Designing a minibinder against N-(5'-phosphoribosyl)anthranilate isomerase

How do you fit a small helical protein against a surface that mixes greasy side chains, charged groups and exposed backbone? That is the problem posed by this site on a bacterial N-(5'-phosphoribosyl)anthranilate isomerase, an enzyme of tryptophan biosynthesis.

Here is the target: MTRVKICGVRTPEDAADAVGAGADAVGVILAPAPRRIALGEVTAIRRAFPALLPLVGVFVDPSAQEVRSALEAGVGVLQFSGLESPQFCASFGRPFIKVLHVGERAPDLEDVRRYGAGLITFDTASAQRGGMGRTFAWSEIEPLRKIGAFCVAGGLSPENVGEAVRRLHPFAVDVSSGVEREGRKDRELMRAFVRAVRESDAAA

And here is our 70-residue starting binder: MSTREHAEELVDIMVELYREEGLSEETLFRRHSNDLFLYKHASGDTSLTEEEVEELVEEYFKKFQEAIKQ

A model of the two together, with the target as the first chain:
Amino acid sequence: MTRVKICGVRTPEDAADAVGAGADAVGVILAPAPRRIALGEVTAIRRAFPALLPLVGVFVDPSAQEVRSALEAGVGVLQFSGLESPQFCASFGRPFIKVLHVGERAPDLEDVRRYGAGLITFDTASAQRGGMGRTFAWSEIEPLRKIGAFCVAGGLSPENVGEAVRRLHPFAVDVSSGVEREGRKDRELMRAFVRAVRESDAAA
Amino acid sequence: MSTREHAEELVDIMVELYREEGLSEETLFRRHSNDLFLYKHASGDTSLTEEEVEELVEEYFKKFQEAIKQ
Repeated sequence: MTRVKICGVRTPEDAADAVGAGADAVGVILAPAPRRIALGEVTAIRRAFPALLPLVGVFVDPSAQEVRSALEAGVGVLQFSGLESPQFCASFGRPFIKVLHVGERAPDLEDVRRYGAGLITFDTASAQRGGMGRTFAWSEIEPLRKIGAFCVAGGLSPENVGEAVRRLHPFAVDVSSGVEREGRKDRELMRAFVRAVRESDAAA
Repeated sequence: MSTREHAEELVDIMVELYREEGLSEETLFRRHSNDLFLYKHASGDTSLTEEEVEELVEEYFKKFQEAIKQ
């Protein structure tokens, strides 16, 4: 069964819509980025959000204090998308996801093993050009399914996620802009995305 | 903490969600299962296989079911 994470959620309403669409986890961006939200909004989302459903805080090279403040605000799972060391990621005693960016080269197996205290997400957004670059990146990570569970992110949409599920059999797929319309989460795109994942799982 | 210890902590949470929020047992089972599998992988717990995690899911969901009957 492939799980769905909807990332870049900014409001309690968008979080509720993501849960209603069938998301298995929701992500909030705490890194310096246009979609960054304040900790007060994390707390507001936490209140509207089911207790038994993961709320993932997304960081890029944070301070330890920033991570601790996010945990206090209601984040339950940490996602590290920068150059954070394995020791830093593990130091909070909380479940974490480590993002490894996949471009034109295969992922370094030593990096995968170093972050073995957490769950790896392969982000294929930096792969060269369009669907062909993403398809090549998928071919590079496909063999790694034999080594362990991983998640896939980067350029996913209702139109392409079914292929990702069938080829990679990931633990989860992670989507942000592919379920947005005019820069905002779109309820129908989120439902279409989840439906495509569930249909691909059923066909496998 | 171990995946088993985490699973034990979730029982009271499931009882609370069932009684106070009115979540169905089906919804709680799905969320409980997803939470435990995520915890296993995202905490790096290699002491259990995925099959053994499934056994934990069933074991602690049964404990939740027994708890709400009282």

Every structure and outcome is computed rather than measured, so a design's score is a model's prediction of binding.

The binder's first helix lies against the target's Ala51 and Leu52, while its second runs from the target's Asp24 past Phe171 to Pro95. Every replacement is made in the binder, on the best design so far.

We begin with His32Phe, in the second helix, where the histidine only grazes the target's Leu52. The design scores above the start, and we keep it. Phenylalanine makes equally marginal contact, so the contacts do not explain the gain, though a nonpolar ring may be more at home beside a leucine.

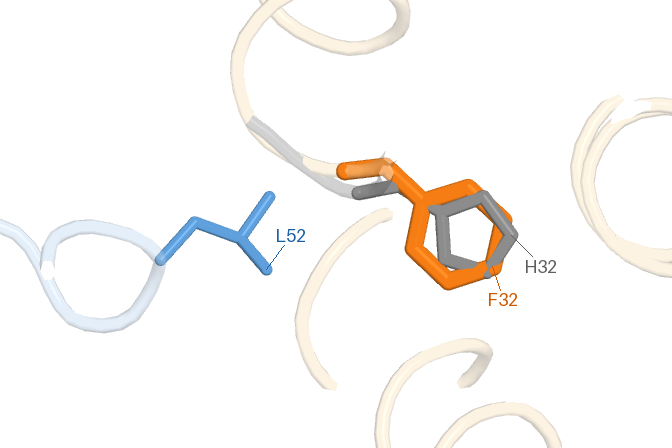
His32Phe beside the target's Leu52, with the old side chain in gray, the new one in orange and target residues in blue. These views use one predicted model apiece and draw its polar contacts as dashes; the text counts only contacts that most of the models share.

Next come Leu28Val and Ala42Ser, both in the second helix. Leu28 brushes the target's Leu52, while Ala42 rests on the target's Pro95 and makes a backbone-to-backbone hydrogen bond with Phe96. This design scores far below the best so far and is dropped. The model cannot place it with confidence, and the pair alone does not tell us which replacement matters.

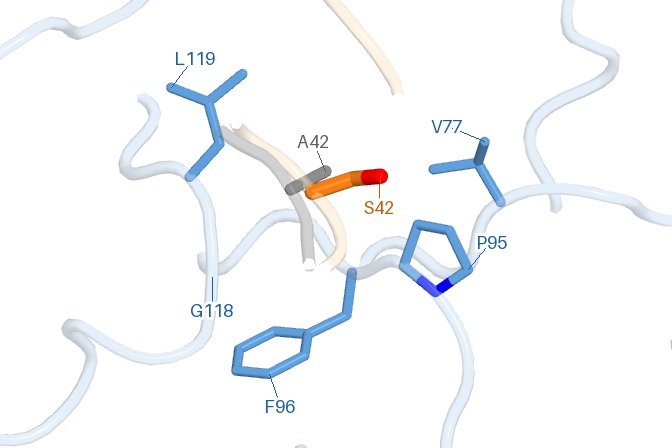
Ala42Ser laid onto the earlier design's pose, near the target's Pro95, Phe96 and Leu119.

Now we pair Leu23Met with Arg30Tyr. Leu23, in the loop between these helices, has no lasting target contact. Arg30 forms a salt bridge with the target's Asp24 but also lies near the target's positive Arg198. The result scores above the best so far, and both replacements carry forward. Met23 just reaches the target's Pro50, and Tyr30 lies against Met1 and Asp24, hydrogen bonding to Asp24 and Arg198. Relief of charge repulsion is a plausible reason, although the methionine may contribute.

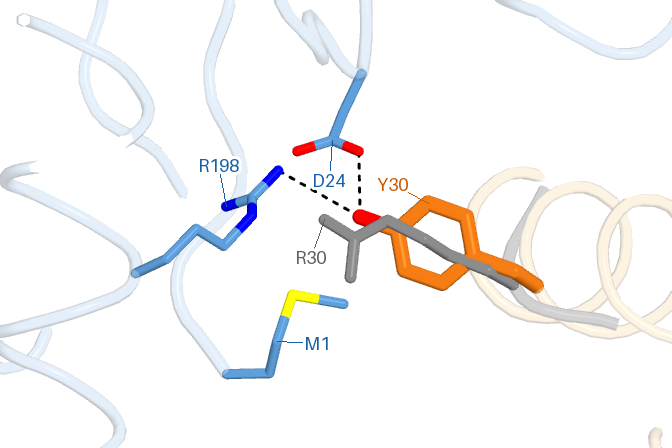
Arg30Tyr with the target's Met1, Asp24 and Arg198.

Take Leu17Lys with Phe32Met. Leu17, in the first helix, sits against the target's Leu52, which Phe32 touches lightly. The pair scores below the best so far, and we leave it behind. Lys17 contacts the target's Ala51 instead, and Met32 has no consistent partner, though the binder's Ile13 now reaches Leu52. Either a charge beside this greasy loop or the loss of the ring could be responsible.

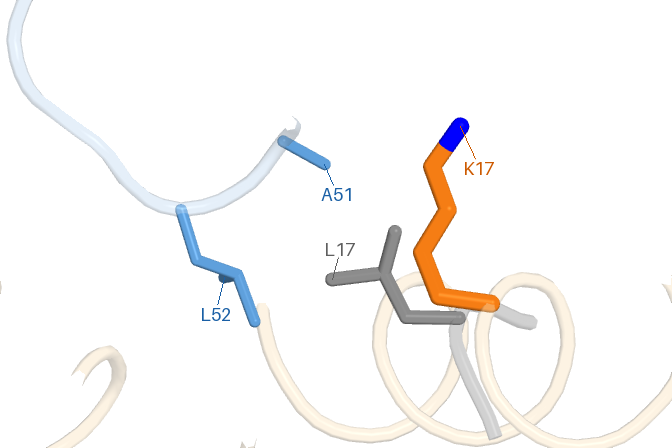
Leu17Lys with the target's Ala51 and Leu52.

The next design combines Asn34Phe and Ala42His. Asn34 hydrogen bonds to the target's Arg3 and the backbone of Asp24, and Ala42 is still against Pro95. It scores far below the best so far and is discarded. The binder shifts, with Phe34 meeting the target's Arg3, Asp24, Ala25, Phe171 and Ala172, and His42 bonding to the backbone of Gly93 and Arg94. Meanwhile the binder's Tyr30 loses its hydrogen bonds and its Leu38 leaves Phe171. The added bulk probably pushes the helix out of place.

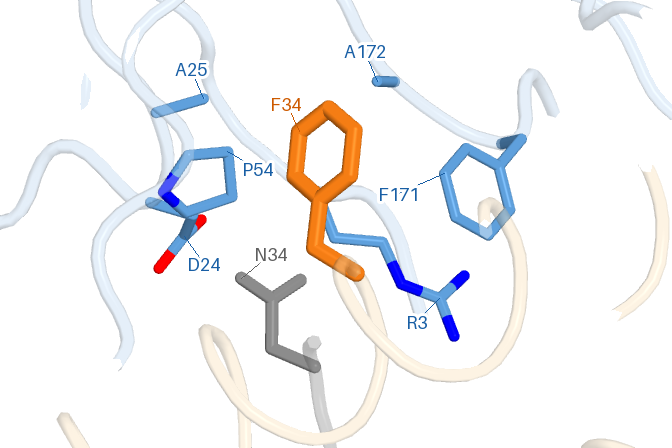
Asn34Phe among the target's Arg3, Asp24, Ala25, Phe171 and Ala172.

Consider Ala42Ile alone, at that same contact with the target's Pro95 and Phe96. It scores far below the best so far, so alanine stays. Isoleucine touches the target's Pro95 and Leu119, but the backbone bond to Phe96 disappears. The binder's Tyr39 also leaves Pro95, and its Asn34 loses the bond to Asp24's backbone. A larger, branched side chain seems to hold the two backbones apart.

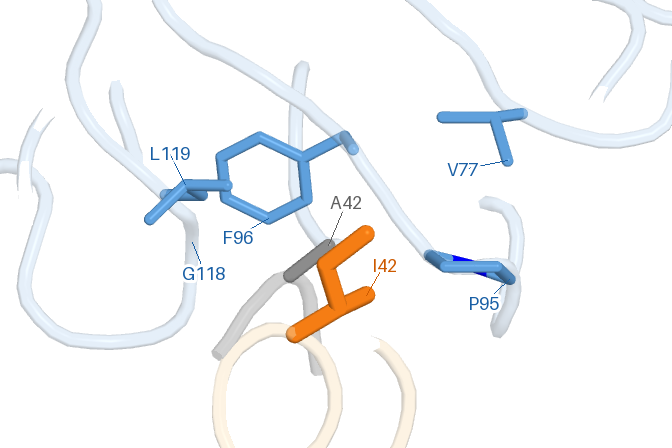
Ala42Ile with the target's Pro95, Phe96 and Leu119.

We turn to Arg31Glu and Leu38Glu in the second helix. Arg31 leans on the target's Leu52, and Leu38 nestles against the target's Pro54 and Phe171. The design scores far below the best so far, yields no reliable pose and is set aside. Burying a carboxylate among nonpolar groups at position 38 would be costly, and Glu31 might be repelled by the target's Asp24, but we cannot separate the two.

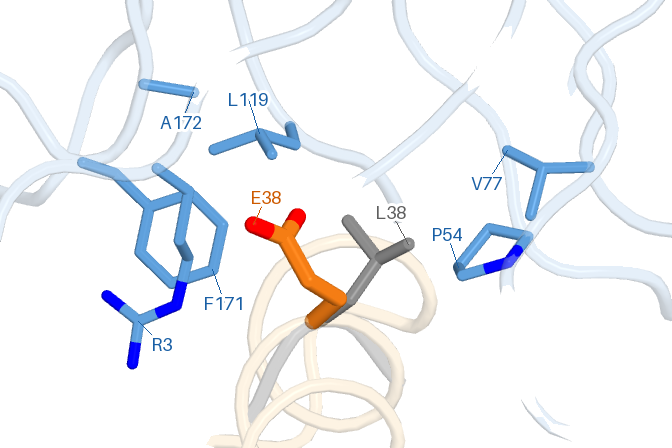
Leu38Glu laid onto the earlier design's pose, near the target's Pro54, Val77, Leu119 and Phe171.

Along the same helix are Asp35Asn and His41Tyr. Asp35 lies against the target's Leu52, and His41 against the target's Leu119, Ala149 and Phe171. Together the replacements score above the best so far, and both are kept. Asn35 hydrogen bonds to the backbone of Leu52, while Tyr41 retains the histidine's partners. The binder's Ile13 and Met14 also settle onto Leu52, although its Asn34 loses the bond to Asp24's backbone. A neutral amide may suit that loop better than a charge, and a larger ring may cover the nonpolar patch better.

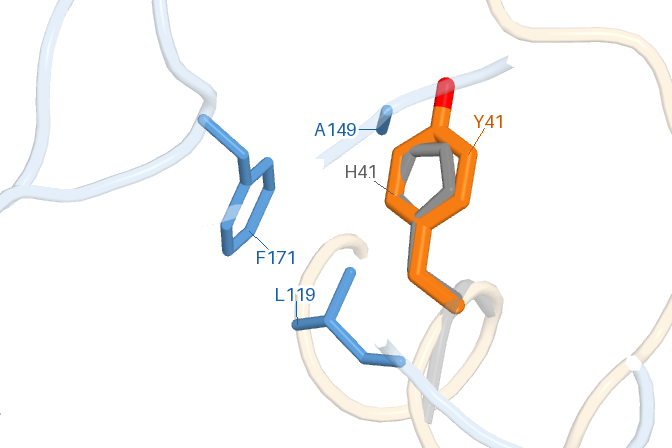
His41Tyr against the target's Leu119, Ala149 and Phe171.

Back in the first helix, we try Leu10Ile and Leu17Ala. Both leucines contact the target's Leu52, and Leu17 also reaches Pro50. This one scores below the best so far, so the leucines remain. Ile10 keeps its contact, but Ala17 no longer holds onto the target. The binder's Met23 leaves Pro50, and its Arg31 loses a salt bridge to the target's Asp24 and a bond to Ala23's backbone. The shorter side chain at 17 is the likelier cause, though it is not tested alone.

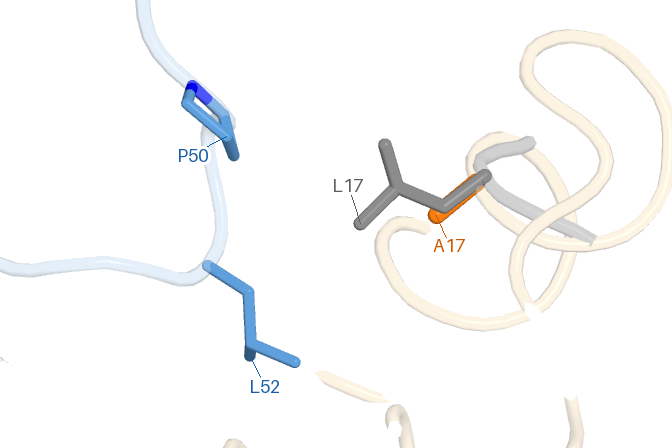
Leu17Ala with the target's Pro50 and Leu52.

Tyr30Phe removes the hydroxyl from a residue that touches the target's Met1 and hydrogen bonds to Asp24 and Arg198. The design scores level with the best so far, and we retain tyrosine. Phe30 makes no persistent target contact, so those bonds apparently add little. This fits the idea that any earlier benefit here came from removing the arginine.

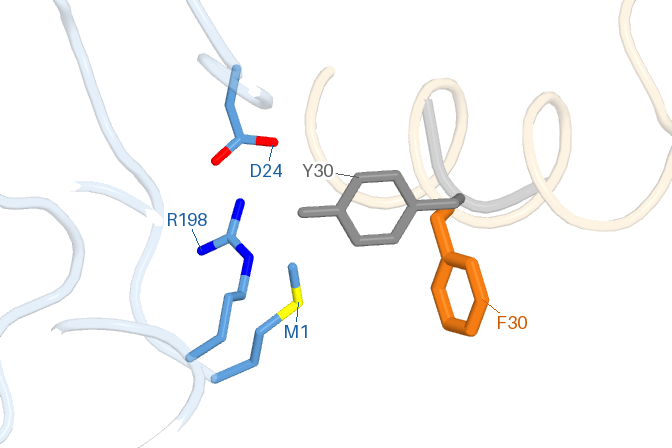
Tyr30Phe with the target's Met1, Asp24 and Arg198.

With Leu38Ile, we reshape the side chain lying against the target's Pro54 and Phe171. The score is essentially unchanged, and leucine stays. Isoleucine keeps both partners, suggesting that nonpolar bulk matters more than the exact branching.

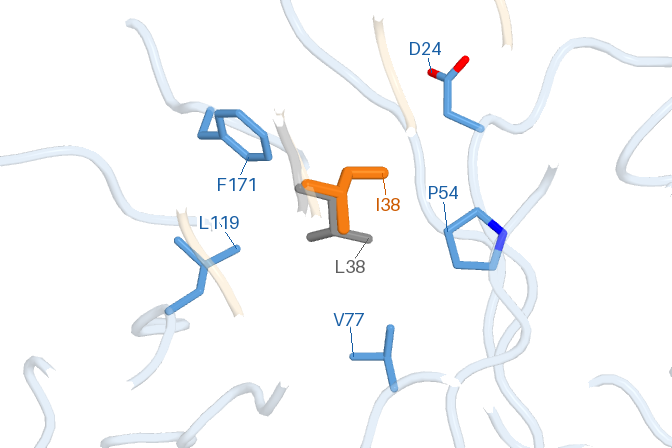
Leu38Ile with the target's Pro54, Val77, Leu119 and Phe171.

Next door, Phe37Met replaces a ring that rests on the target's Phe171. It scores about even with the best so far and is not adopted. Methionine makes the same contact, so an aromatic ring appears to be optional.

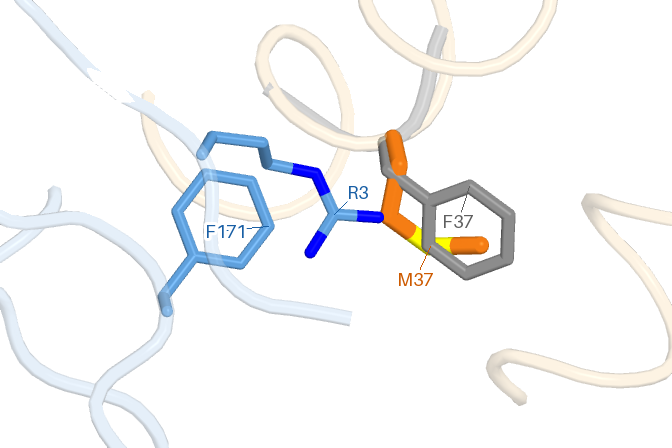
Phe37Met with the target's Arg3 and Phe171.

Tyr41Phe alters the ring covering the target's Leu119, Ala149 and Phe171. We get a similar score and continue with tyrosine. Phenylalanine covers the same residues, which suggests that the ring does the work and the hydroxyl is dispensable.

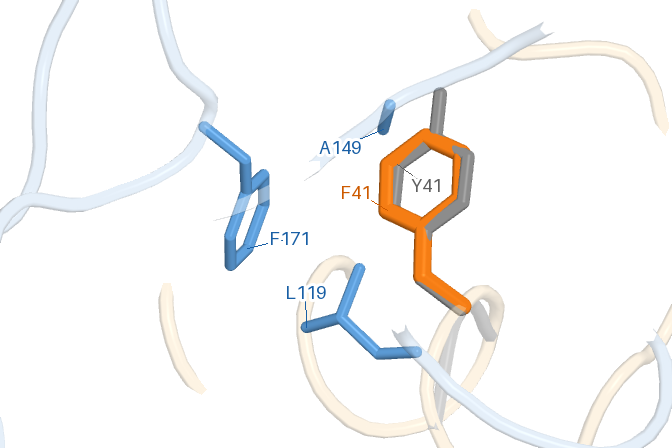
Tyr41Phe against the target's Leu119, Ala149 and Phe171.

Now take Phe32His with Ala42Leu. Phe32 by this point sits against the target's Leu52, and Ala42 still meets Pro95 and Phe96. The combination scores far below the best so far and is dropped, with no convincing pose. Histidine undoes an earlier gain, and leucine may crowd position 42 as isoleucine seems to, so both could contribute.

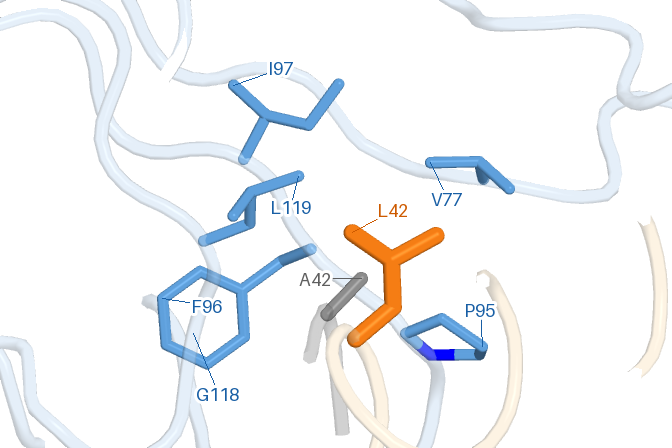
Ala42Leu laid onto the earlier design's pose, near the target's Pro95, Phe96 and Leu119.

Leu38Gly and Tyr39His change neighbors that contact the target's Pro54 and Phe171, and its Pro95, respectively. This design scores far below the best so far and goes no further. The binder takes a different pose, in which Gly38 skims the target's Ser126 and His39 finds no regular partner. Glycine removes a nonpolar side chain and tends to destabilize helices, which could explain this, though the histidine may share responsibility.

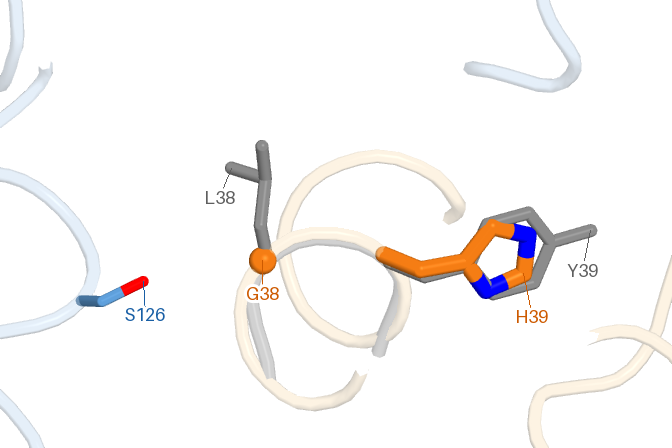
Leu38Gly and Tyr39His, with the old binder laid onto the new pose and the target's Ser126 drawn.

We return to Ala42Ser, now alone, where alanine meets the target's Pro95 and Phe96. It scores on a par with the best so far, and alanine is retained. Serine preserves both the packing and the backbone bond, presumably because it is small. The earlier drop therefore points toward Leu28Val or the combination, although the binder has changed since then.

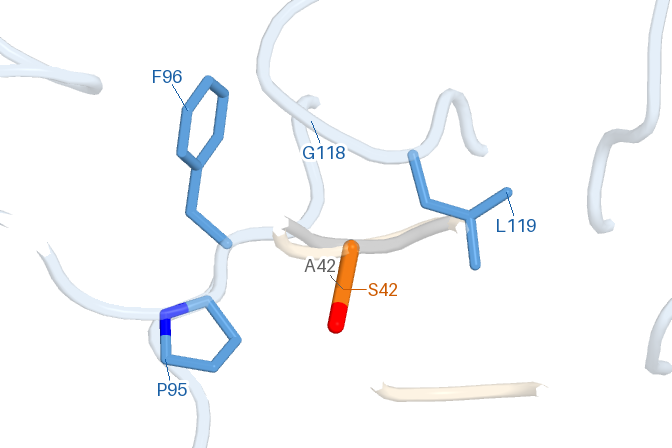
Ala42Ser with the target's Pro95, Phe96, Gly118 and Leu119.

The best design overall carries Leu23Met, Arg30Tyr, His32Phe, Asp35Asn and His41Tyr. It scores far above the start, with a confidently predicted interface.

Its sequence is: MSTREHAEELVDIMVELYREEGMSEETLFYRFSNNLFLYKYASGDTSLTEEEVEELVEEYFKKFQEAIKQ

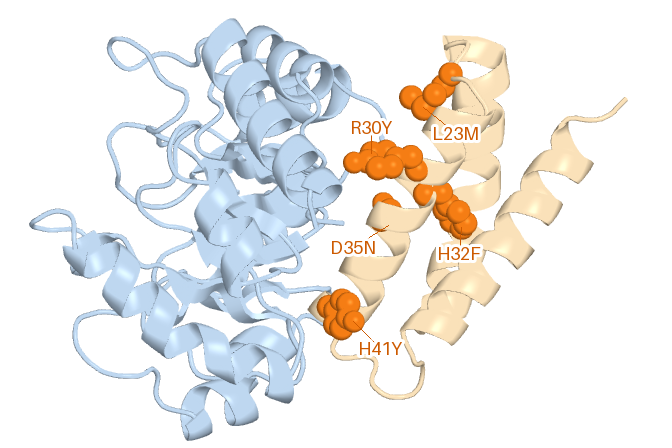
The final complex, with the target in pale blue, the binder in pale orange and the side chains that differ from the start as orange spheres.

So what does this target want? The predictions favor nonpolar cover for its Pro50 to Leu52 loop, supplied by the binder's Leu10, Ile13, Met14, Leu17, Met23 and Phe32, with Asn35 bonding to the loop's backbone. Around the target's Phe171, they favor phenylalanine or methionine at binder position 37, leucine or isoleucine at 38, and tyrosine or phenylalanine at 41. The binder's Arg31 and Asn34 provide polar partners for the target's Asp24, with Asn34 also bonding to Arg3, while an uncharged ring serves at position 30, near the target's Arg198.

Beside the target's Pro95, where the binder's Tyr39 also rests, the predictions favor a small residue at 42, alanine or serine, which leaves room for the backbone bond to Phe96. The clearest thing to avoid is bulk at that position. On the weaker evidence of paired replacements, the predictions also disfavor charging or shortening the binder's Leu17 and Leu38, putting valine at 28, reversing the charge at 31 and putting a large ring at 34.